Client: The target is dual specificity protein phosphatase 1 from ray-finned fish (Actinopteri).

Target sequence: MVIMEVPSIDCNAFRSLLEGDGPGCLVLDCRSFFAFNTAHIPGSANVRFSTIVRRRARGGLGLEHIIPNEETRSRLLAGEYQAVVFLDERSLDFDQVKKESTLLLAVCALCRYPCGTRVFLLRGKS

Starting minibinder: NNMSQEEAEELLEDAILELNFRGNYRDARRYMALRRRAMRIPSKEERRRALARLGREAMRRLRAMQ

A model of the two together, with the target as the first chain:
Amino acid sequence: MVIMEVPSIDCNAFRSLLEGDGPGCLVLDCRSFFAFNTAHIPGSANVRFSTIVRRRARGGLGLEHIIPNEETRSRLLAGEYQAVVFLDERSLDFDQVKKESTLLLAVCALCRYPCGTRVFLLRGKS
Amino acid sequence: NNMSQEEAEELLEDAILELNFRGNYRDARRYMALRRRAMRIPSKEERRRALARLGREAMRRLRAMQ
């Protein structure tokens, strides 16, 4: 599988996407379960999976592992989101994302699906 | 063993995620509450030890469900 580069989007550009009149964005939050449950962007989904789930998903994670909600998956595959935006605690450029991180695994799982939706990493501020 | 706080939190998160996946929401919420209490411990070493014990306990409980 060829790994695609995923562009980064800064907070101002992200806010513009959220405030626009177009279809909404799907925000996939790869931070820890604890961080997500403390505070998160409304409407975002936490992308986390246990070591046991990773072992059971031989040959790689499927879309159902990163987006368990069936309605959300159906909307994504139908092209109803203008973009998918990933974030984690670091929010770095894609070339700085660690191998085997939850973020990289989730991006790779999404990239196997031919939905045409733009995919971004949210770049954090210092 | 002497796992770091980060390793302890990862172990605890791993257990909580699996408890939720298996539908044991009650235990998952209990461990989240215990983690919040442990995070209020001001001493770094005491907090690390508390989180390590909690992570190991949560994994043992998960295994006992099998």

Everything said here about structures and binding comes from computational prediction, not from measurement.

What does M32L do to the binder in the first round?

Consultant: It is expected to help, and becomes the working design. On the binder's second helix, Met32 lies against target Phe33 and Asn37, while leucine meets Phe33 and Phe34. Its branched hydrocarbon may suit that aromatic pair better. Binder Arg22 also stops sitting near the like-charged target Arg56.

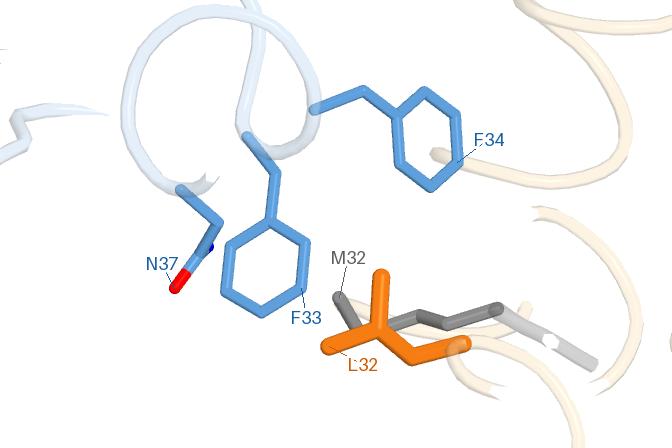
M32L beside target Phe33, Phe34 and Asn37, with the old side chain gray, the new one orange and target residues blue. Here and below, any dashes link polar atoms that lie close in one sampled model; the text follows the consensus of the predictions, so the two can differ.

Client: What about E9G with E13Q?

Consultant: Predicted binding is far weaker, with no reliable placement of the binder. On the first helix, Glu9 only grazes target Phe34, but Glu13 contacts target Ser32, Phe33 and Phe34, hydrogen-bonds to the Phe33 backbone and forms a salt bridge with Arg48. Glutamine lacks that charge, and glycine can loosen a helix, so either could contribute.

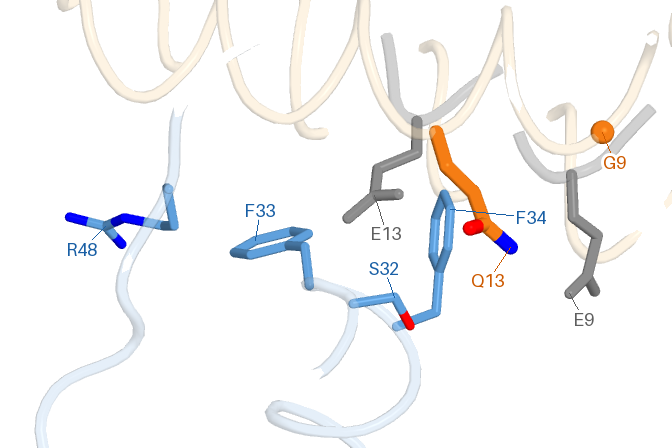
E13Q and E9G with target Ser32, Phe33, Phe34 and Arg48.

Client: And E18D?

Consultant: It is computed to be strongly unfavorable. Binder Glu18 hydrogen-bonds to target Ser50 and touches Ile52. The shorter aspartate keeps Ile52 but bonds to Thr51 instead, while binder Asp14 loses its own bonds to Thr51. The new acid seems to displace a more useful one.

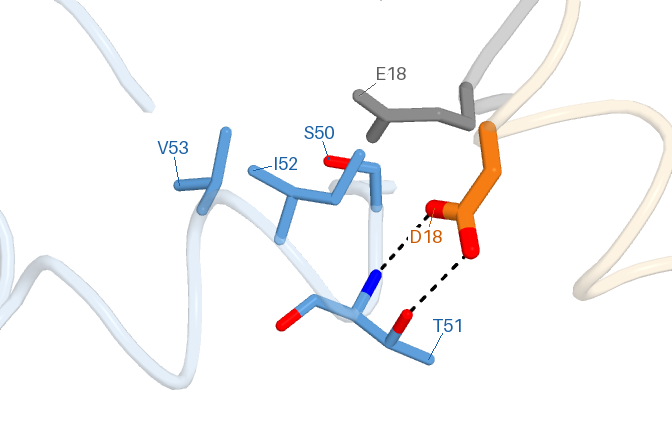
E18D with target Ser50, Thr51, Ile52 and Val53.

Client: How do A28V and R35H fare?

Consultant: The pair is predicted to stabilize the complex and joins the working design. On the second helix, Ala28 has no lasting target contact, whereas the larger valine reaches target Phe33. Histidine, like the arginine before it, rests against Phe34. Extra nonpolar contact is a plausible reason, though neither mutation is tested alone.

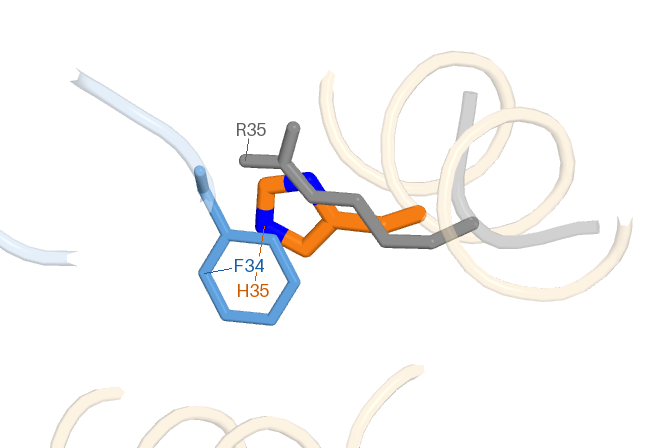
R35H next to target Phe34.

Client: What happens with I16Y and L17F?

Consultant: By the model, this variant is far less likely to bind. Binder position 16 keeps target Phe33 but loses Phe34, and position 17 trades target Ser50 for Asn46. The binder shifts, gaining contacts elsewhere but parting its Val28 from Phe33 and its Glu13 and Leu32 from Phe34. The two rings together may be too bulky here.

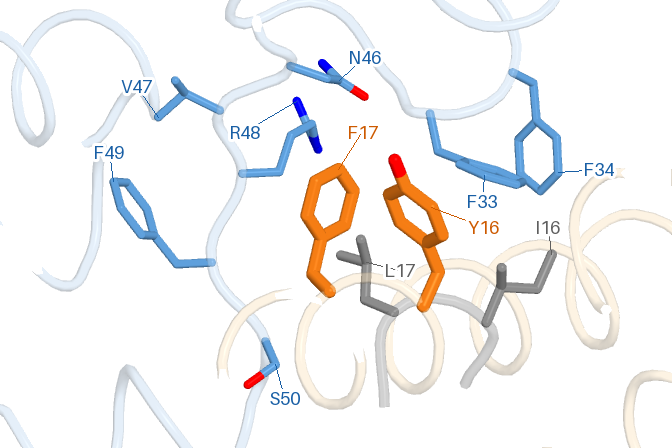
L17F and I16Y with target Phe33, Phe34 and the stretch from Asn46 to Ser50.

Client: What does E10Q do?

Consultant: Predicted binding is essentially unchanged. Neither side chain at binder position 10 steadily touches the target, so the charge there seems to matter little. The working design keeps Glu10.

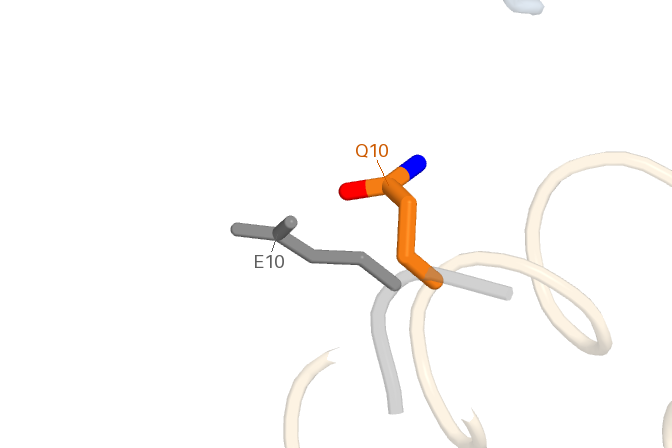
E10Q, with no target residue near enough to be drawn.

Client: How about I16L with E18I?

Consultant: Predicted binding is stronger, and both are carried forward. Leu16 keeps target Phe33 while giving up Phe34, and binder Asn20 now reaches Phe33 too. Ile18 meets target Ile52, as the glutamate did, but offers a wholly nonpolar partner that cannot compete for hydrogen bonds. That may help, though the credit can't be divided.

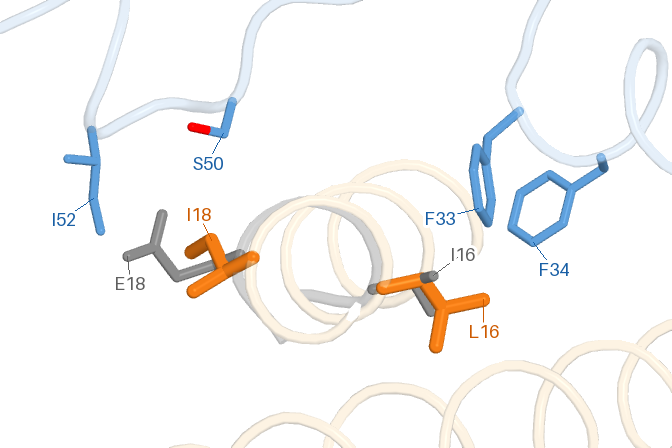
E18I and I16L with target Phe33, Phe34, Ser50 and Ile52.

Client: And a round with E9R and H35F?

Consultant: That is expected to hurt. Binder Arg9 brushes target Ser32 as well as Phe34, and Phe35 lies against Phe34 just as histidine does. Farther off, binder Ile18 loses target Ile52. The local contacts don't explain the decline.

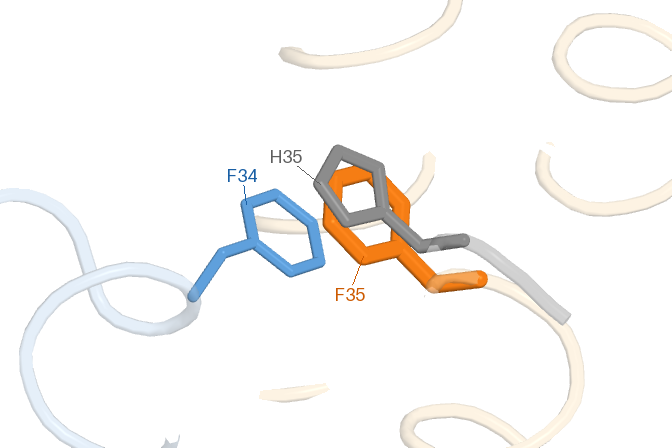
H35F beside target Phe34.

Client: What comes of E9L with D14I?

Consultant: They are predicted to destabilize the complex greatly. Binder Leu9 makes firmer contact with target Phe34, but isoleucine cannot reproduce the hydrogen bonds from Asp14 to the side chain and backbone of target Thr51. Binder Leu17 also loses target Ser50, and Ile18 loses Ile52. Losing the polar anchor probably outweighs any nonpolar gain.

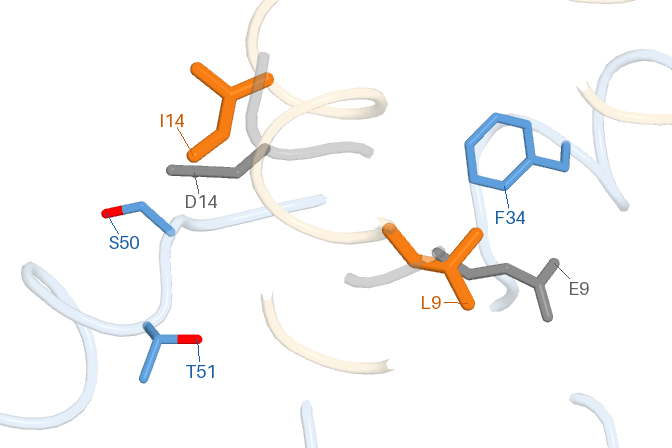
D14I and E9L with target Phe34, Ser50 and Thr51.

Client: What about L12R?

Consultant: Predicted binding is weaker. Arginine still touches target Phe34, as binder Leu12 does, and binder Glu9 moves against that ring too. No lost contact explains the result, but a long, charged side chain may suit this spot poorly.

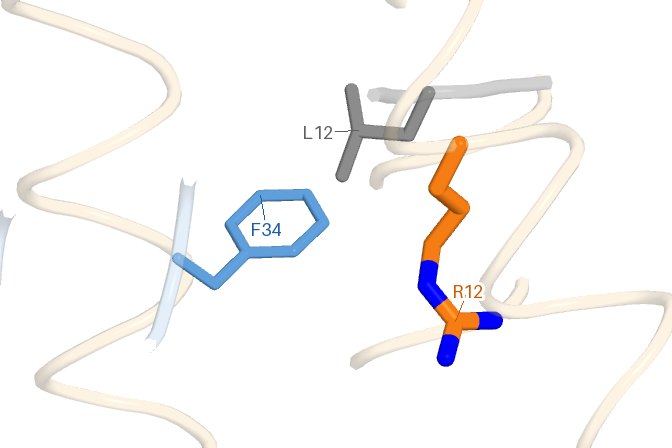
L12R next to target Phe34.

Client: And L12R together with E13G?

Consultant: The combination is computed to be highly unfavorable, and no dependable pose emerges. Since L12R alone does less predicted harm, E13G accounts for the further drop. Glycine has no side chain to engage target Arg48 or the Phe33 backbone, and it may also weaken the helix.

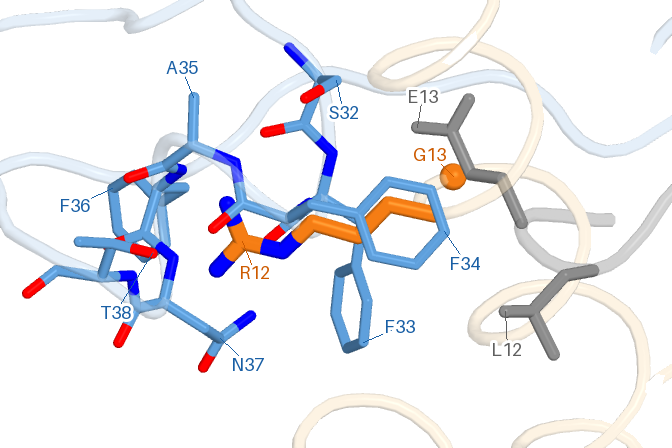
E13G and L12R, laid onto the earlier design's pose, with target Ser32 through Thr38.

Client: How do L17S and L32I turn out?

Consultant: They are expected to hurt badly, leaving the binder's position uncertain. In the working design, Leu17 contacts target Phe33, Arg48 and Ser50, and Leu32 meets Phe33, Phe34 and Asn37. Serine removes nonpolar bulk, while isoleucine branches closer to the backbone. Either could spoil the fit around Phe33.

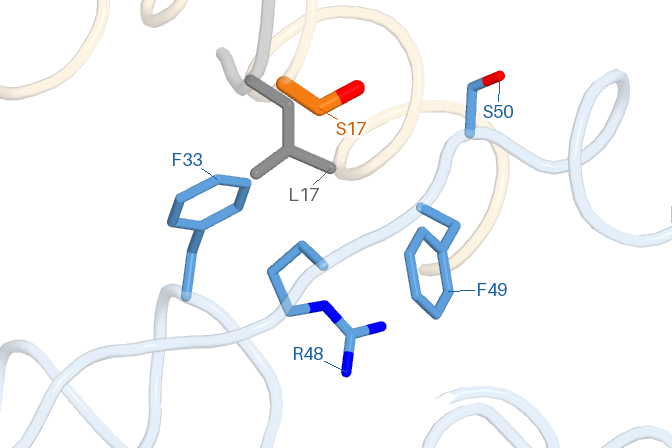
L17S with target Phe33, Arg48, Phe49 and Ser50.

Client: What of D14S with L32K?

Consultant: The model makes binding much less likely and settles on no trustworthy arrangement. Serine may be too short to replace binder Asp14 at target Thr51, and lysine would bring a charge to the target's phenylalanine pair. Their effects can't be separated.

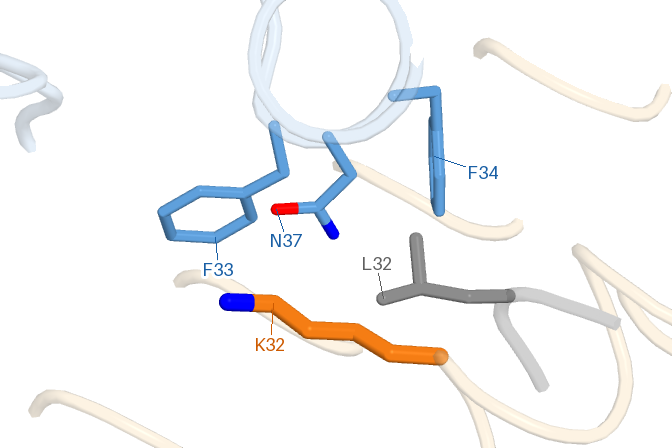
L32K with target Phe33, Phe34 and Asn37.

Client: What does L12A do?

Consultant: It is computed to be about neutral, and Leu12 stays. Alanine still touches target Phe34, so leucine's bulk appears dispensable. That suggests arginine's problem here is its charge or length.

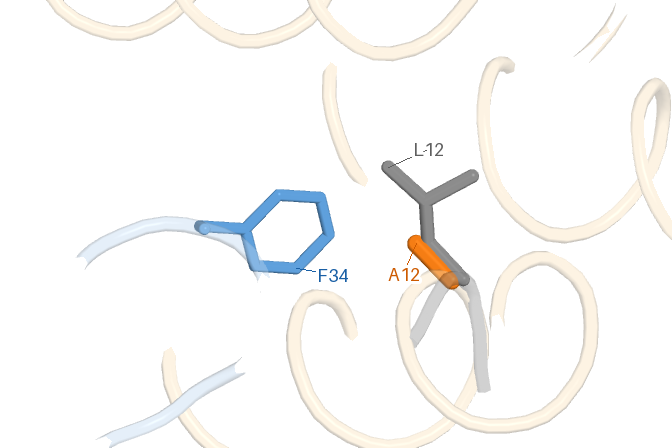
L12A beside target Phe34.

Client: And D14Y?

Consultant: Predicted binding is much weaker. Tyrosine makes no lasting target contact, the hydrogen bonds to target Thr51 vanish, and binder Leu17 leaves target Ser50. This mutation isolates position 14 and supports the idea that its compact carboxylate anchors the helix.

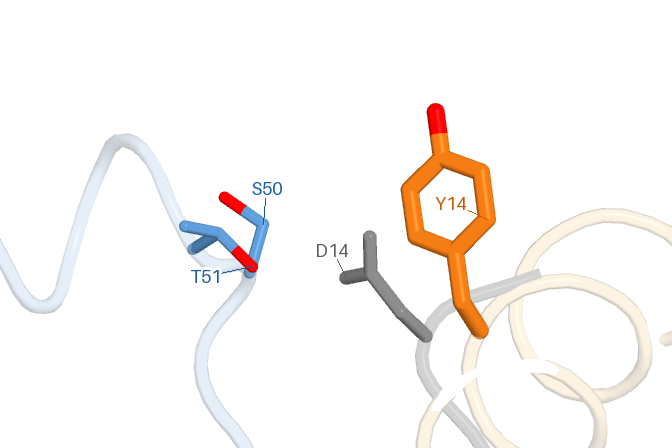
D14Y with target Ser50 and Thr51.

Client: What happens with E13F and D14E?

Consultant: They are predicted to destabilize the complex severely, with no credible pose. Phenylalanine cannot supply binder Glu13's salt bridge to target Arg48 or its bond to the Phe33 backbone. Glutamate keeps Asp14's charge but may overreach target Thr51, though this pair can't establish that.

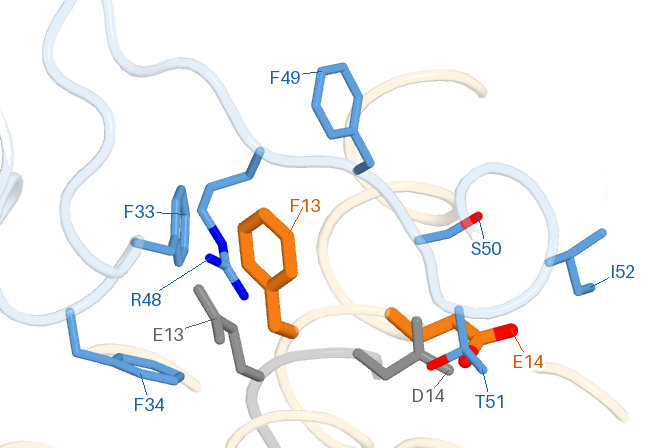
E13F and D14E with target Phe33, Phe34 and Arg48 through Ile52.

Client: Which design comes out best overall?

Consultant: The one carrying I16L, E18I, A28V, M32L and R35H. Its predicted binding is far stronger than the starting design's, and its interface is modelled with confidence.

Final sequence: NNMSQEEAEELLEDALLILNFRGNYRDVRRYLALHRRAMRIPSKEERRRALARLGREAMRRLRAMQ

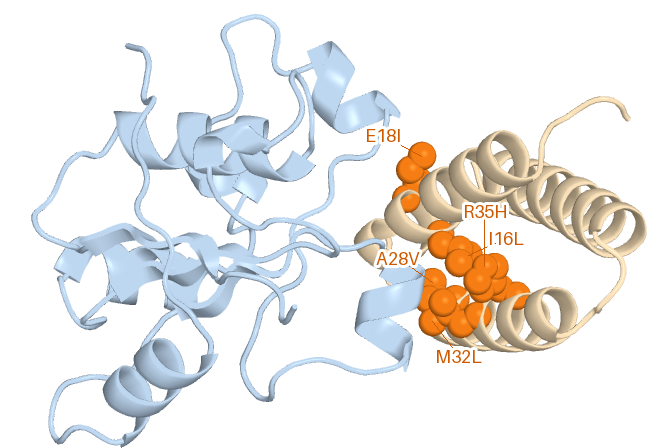
The whole final complex, with the target pale blue, the binder pale orange and the side chains that differ from the start as orange spheres.

Client: So what does this target want from a binder?

Consultant: The predictions favor two acidic anchors on the binder's first helix: Glu13 for target Arg48 and the Phe33 backbone, and Asp14 for target Thr51. Every variant that changes either is expected to bind far more weakly.

Around them, the model prefers medium-sized aliphatic side chains. Binder Leu16, Leu17, Val28 and Leu32 gather around target Phe33, and Ile18 meets target Ile52. Target Phe34 is covered by binder Leu32, His35 and Leu12, where alanine also serves. Among these, only the preferences at 12 and 32 and the rejection of aspartate at 18 come from single mutations. Binder position 10 tolerates losing its charge.

The predictions argue against replacing either anchor, putting aspartate at 18 or arginine at 12, and pairing aromatic rings at 16 and 17. New nonpolar contacts look worthwhile as long as the anchors and the fit around target Phe33 and Phe34 are preserved.